The surface this binder covers is mostly helical, a patch of nonpolar side chains with charged residues around it. It belongs to a putative PIN-family toxin component of a toxin-antitoxin system from Chloroflexota, and the sequence may be just one domain of that protein. All structures and binding changes here are computed, with nothing measured in a lab.

Target: MQRVVVDTNVWVSAFLNPAGPPARVLAALDQRRFTLVASEYLLAEIAEVLTRPRVVRRYAVTPEARDIFIELLHTRAVTVPTDGSVQICRDPDDDMVIETAVRGRADMLVTRDDDLKGSSEVMEYLDAVGVAVVSVQRFLDILEL

Starting binder: QAAEQADLRRMVEEIRELVKEIPENLGFILRLFANWYEEEVDAGEGLEELRRRMERFKRFVERERAKAQAQ

The binder meets the target through its second and third helices. Each design edits the reference, meaning the best design so far, and is compared with it. Edits always name binder residues.

What happens when E24I, L32V and E39W are made together? The design comes out behind in the prediction. In the reference, binder E24 rests on target P18, L32 touches target L26, D30 and L72, and E39 forms salt bridges with target R32 and R76. Tryptophan cannot keep those bridges, but with no reliable placement for the edited binder, no one edit can be blamed.

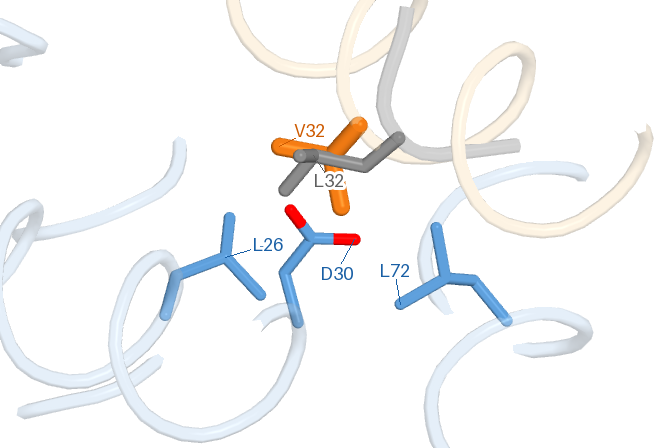
L32V near target L26, D30 and L72, with the old side chain gray, the new one orange and target residues blue. Here and below, any dashes link polar atoms that lie close in one sampled model; the text counts only contacts that most of the models share.

How does E39R fare? The prediction puts it behind, and its position on the target is uncertain. An arginine replaces the acid that paired with target R32 and R76, probably turning attraction into repulsion.

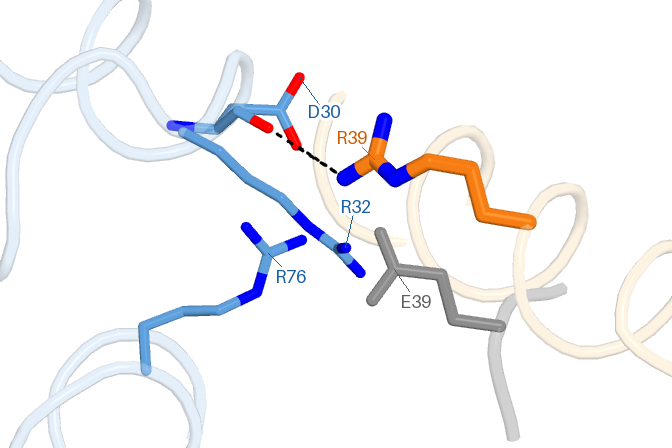
E39R with target D30, R32 and R76.

What about N35D, F57L and F60L? This combination comes out behind, with no dependable model of the complex. Binder N35 hydrogen-bonds to target D30 in the reference, while both phenylalanines lie against target I68, and F60 also reaches target E64. The edits add a charge and remove two rings, and their effects cannot be separated here.

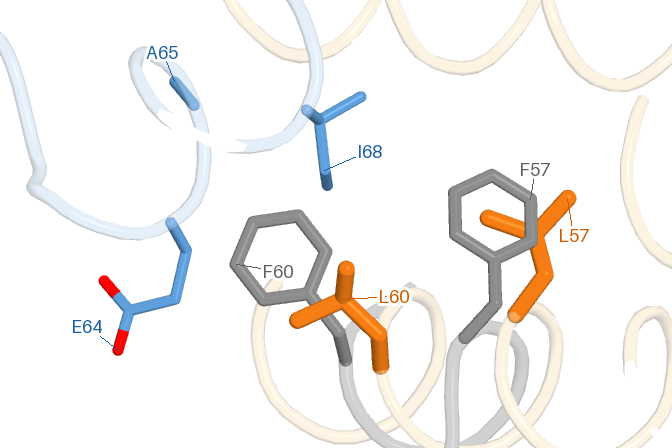
F60L and F57L with target E64, A65 and I68.

And N35D by itself? It comes out behind in the prediction, again without a settled position. The amide could donate a hydrogen bond to target D30, whereas aspartate likely repels it. This edit is enough for a setback, though that does not clear the two leucines.

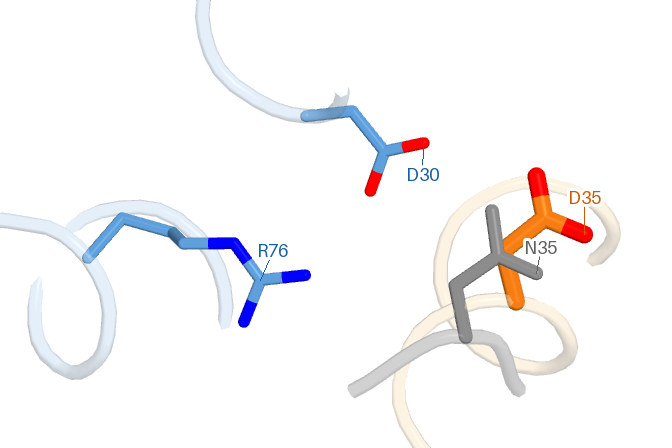
N35D with target D30 and R76.

What does W36Y do? It comes out ahead in the prediction and becomes the reference. The tryptophan on the second helix touched target T75 and R76, and the tyrosine keeps T75. Binder I29 gains target I68 and N35 sits more snugly against target D30, while binder F28 loses target P18 and A23, and the E64 residues of the two chains draw close. The smaller ring may let the helix settle differently, but the contacts are a mixed picture.

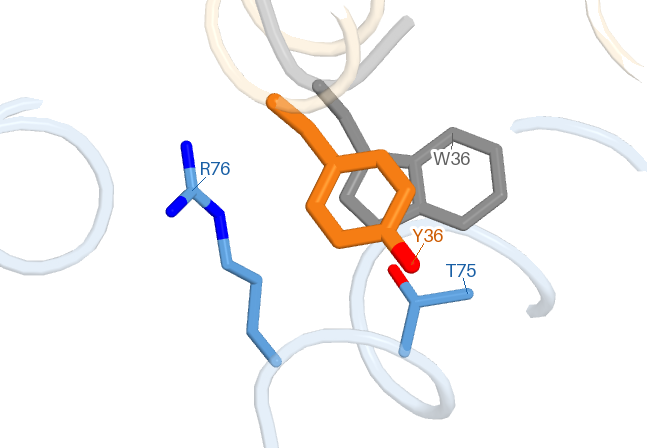
W36Y with target T75 and R76.

Does N25S change anything? The prediction comes out about level, so the reference stays. Early in the second helix, asparagine rested on target P18, and serine instead hydrogen-bonds to the backbone of target F15. One small contact seems to replace another.

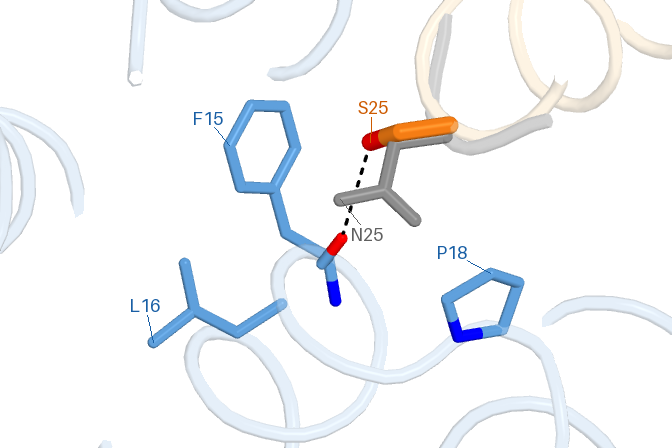
N25S with target F15, L16 and P18.

How does L26R turn out? Far behind, with no trustworthy placement in the prediction. Binder L26 lay against the small, nonpolar target A65, a spot that probably offers a long charged side chain no partner.

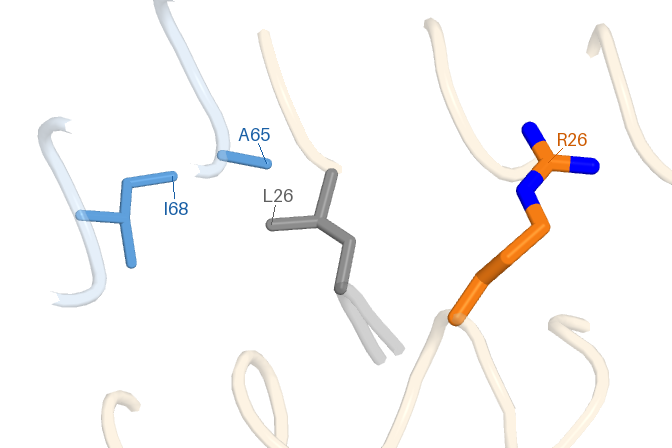
L26R with target A65 and I68.

What comes of L30V? The design falls behind in the prediction, and how it would sit is unclear. Binder L30 touched target I68. Valine is shorter and less at home in a helix, and either difference could matter.

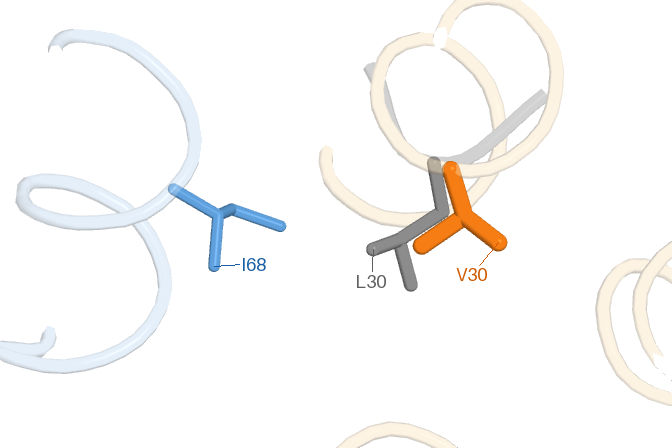
L30V with target I68.

Where does V19A land? It comes out ahead and is carried forward. Neither residue at this first-helix position has a lasting contact with the target, so the interface does not explain the predicted gain. Alanine's preference for helices may help the binder's own fold.

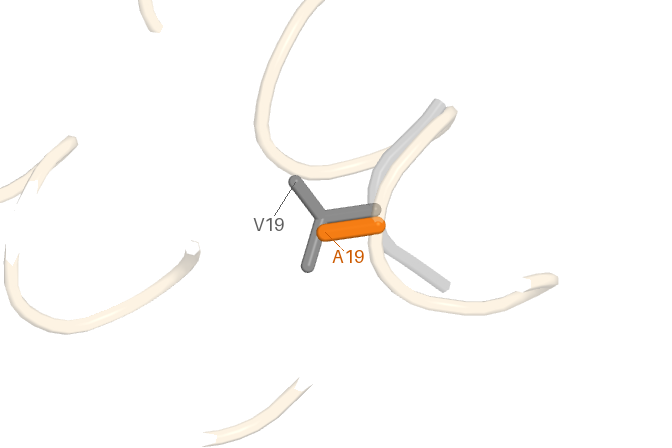
V19A, with no target residue close enough to draw.

What if L32Y, Y36R and F60Y come together? The prediction leaves this design far behind and cannot place it reliably. In the reference, binder L32 sits among target L26, D30 and L72, Y36 now touches both target T75 and R76, and F60 covers target E64 and I68. Crowding at position 32, a positive charge beside target R76 or the new hydroxyl at 60 could each contribute.

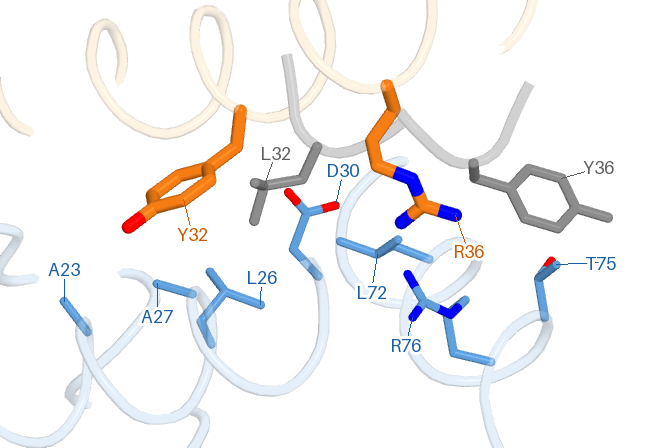
L32Y and Y36R with target L26, D30, L72, T75 and R76.

How does I22L compare? It comes out behind in the prediction. Neither side chain at this binder loop position holds a steady target contact, and the only gain is a touch between binder E64 and target E64. The contacts offer no clear explanation.

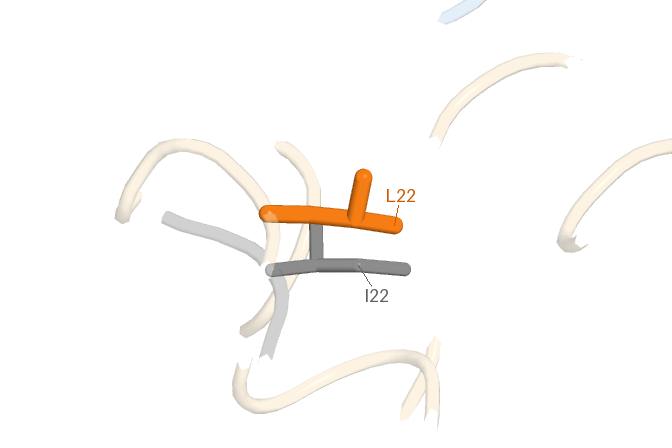
I22L, with no target residue near enough to show.

What do L30M and L32W do as a pair? They come out far behind, leaving the modelled complex uncertain. The binder's leucines met target I68 and the patch of target L26, D30 and L72, respectively. Tryptophan may be too bulky for that patch, but neither edit is tried alone.

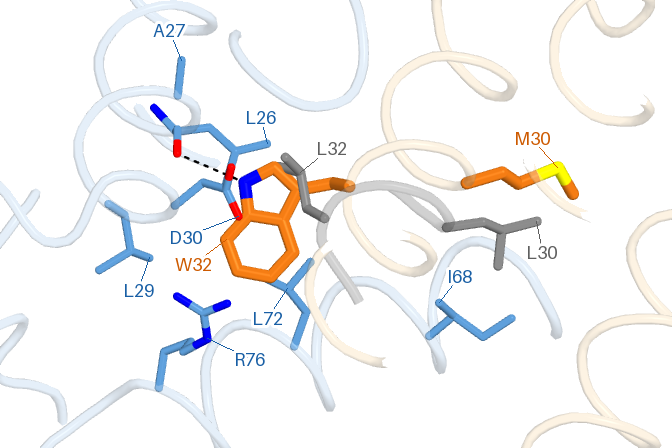
L32W and L30M with target L26, D30, I68 and L72.

What about I29F, L30V and K67Q? Together they land far behind in the prediction, with no convincing fit. Binder I29 nestled against target F15, I68 and F69, L30 touched target I68, and K67, on the third helix, formed a salt bridge with target E64. L30V was already unfavorable alone, and the larger ring or the lost charge may add to that.

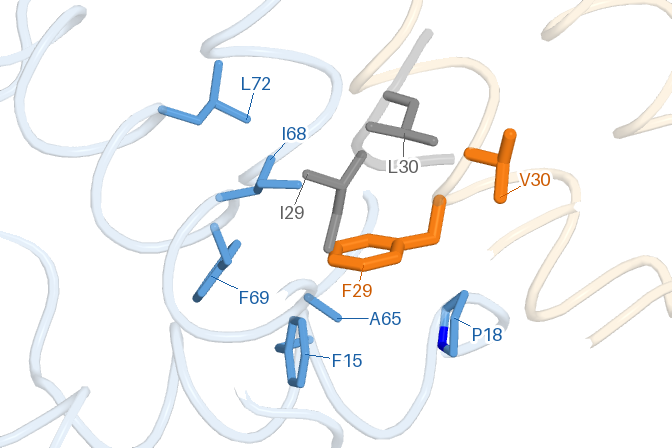
I29F and L30V with target F15, I68, F69 and L72.

How does F33R do? The prediction has it far behind and finds no secure position for it. Binder F33 covered target I68, E71, L72 and T75. Although E71 is acidic, burying a charge against I68 and L72 probably costs more than any pairing returns.

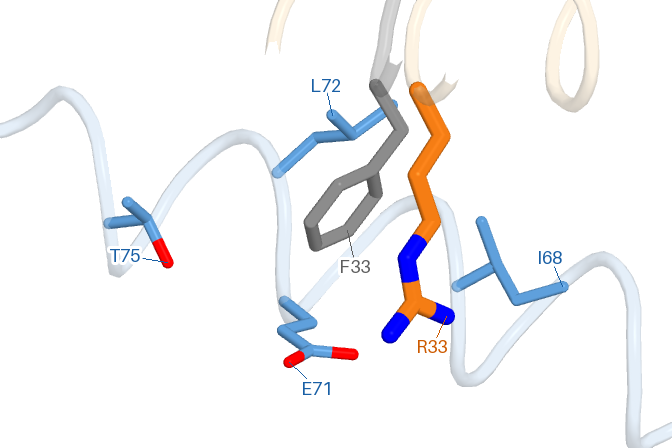
F33R with target I68, E71, L72 and T75.

And E39K? It comes out far behind, with its placement in doubt. Like arginine earlier, lysine gives up the salt bridges to target R32 and R76 and brings a positive charge toward them. Both results suggest that this site wants an acid.

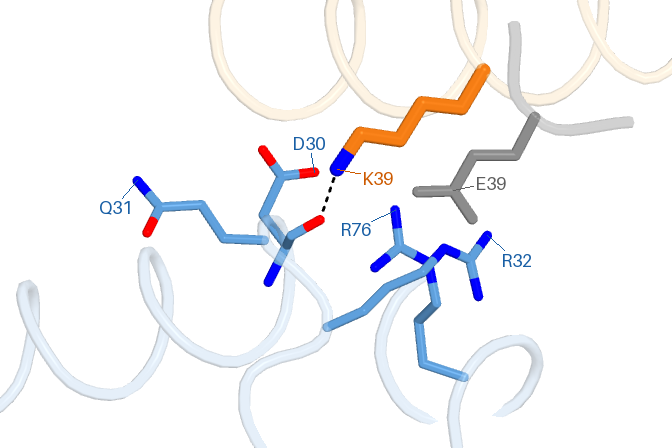
E39K with target D30, R32 and R76.

What follows from N25Q and E64Q? The pair comes out ahead in the prediction, and both edits are kept. Binder N25 only grazed target F15, P18 and Y59 in the reference, while the longer glutamine settles against F15. On the third helix, Q64 touches target E64 without the former clash of like charges. Binder E24 loses target P18. Either edit could account for the gain.

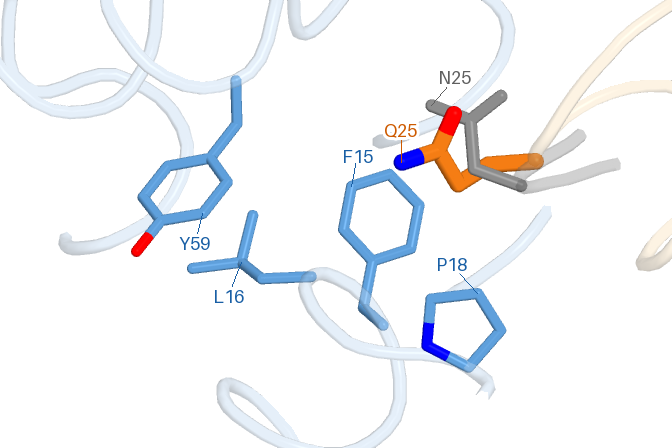
N25Q with target F15, L16, P18 and Y59.

What happens with F33M, F57V and V61A? This design comes out far ahead in the prediction and becomes the reference. Binder M33 keeps target I68, E71 and L72 but lets go of T75, V57 still touches target I68, and position 61 has no steady target contact before or after. Binder Q25 gains target L16 and a hydrogen bond to the target F15 backbone, and E24 regains target P18. Binder L26 loses target A65, I29 loses target I68, and E39 lies less closely against target R32. Smaller nonpolar side chains may let the helices reseat, though no edit can be credited individually.

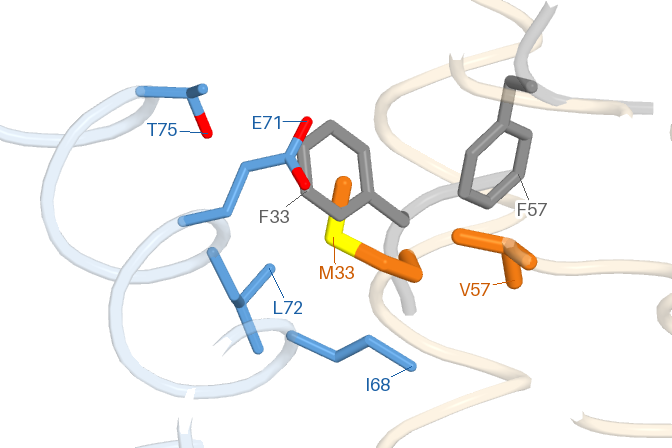
F33M and F57V with target I68, E71, L72 and T75.

Does Q1M matter? The prediction comes out essentially even, and the edit is not kept. Neither residue at the binder's tip makes lasting contact with the target.

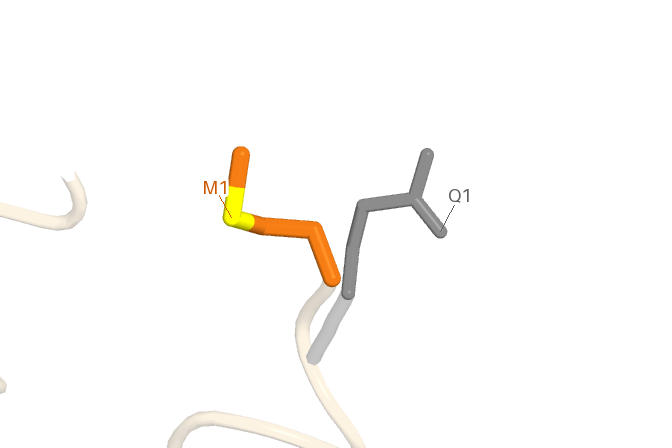
Q1M, with no target residue within drawing range.

The best design overall carries V19A, N25Q, F33M, W36Y, F57V, V61A and E64Q. It comes out far ahead of the start in the prediction, with a confidently modelled interface.

Final binder: QAAEQADLRRMVEEIRELAKEIPEQLGFILRLMANYYEEEVDAGEGLEELRRRMERVKRFAERQRAKAQAQ

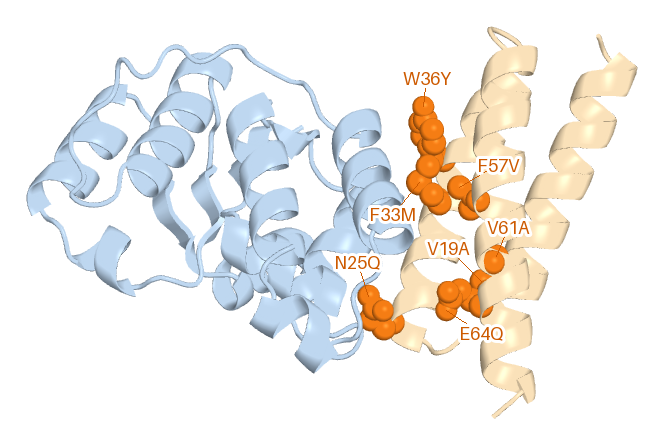
The final complex, with the target pale blue, the binder pale orange and side chains that differ from the start as orange spheres.

The predictions favor a nonpolar center on the binder's second helix: F28 against target P18, A23 and L26, I29 against target F15 and F69, L32 against target L26 and L72, and M33 against target I68 and L72. From the third helix, V57 and F60 cover target I68. Large rings are not needed everywhere, since tyrosine improves on tryptophan at 36 and the best design has smaller side chains at 33 and 57.

Around that center, the predictions favor matched polar partners: an acid at binder 39 for target R32 and R76, a neutral amide at 35 for target D30, and Q25 reaching the target F15 backbone. Binder R53 and R63 pair with target E71 and E64, beside a neutral binder Q64, though neither arginine is tested.

They disfavor arginine at binder 26 or 33, a positive charge at 39, aspartate at 35, valine at 30 and leucine at 22. Every design that replaces binder L32 or F60 also falls behind, but always alongside other edits, so keeping those two is a precaution.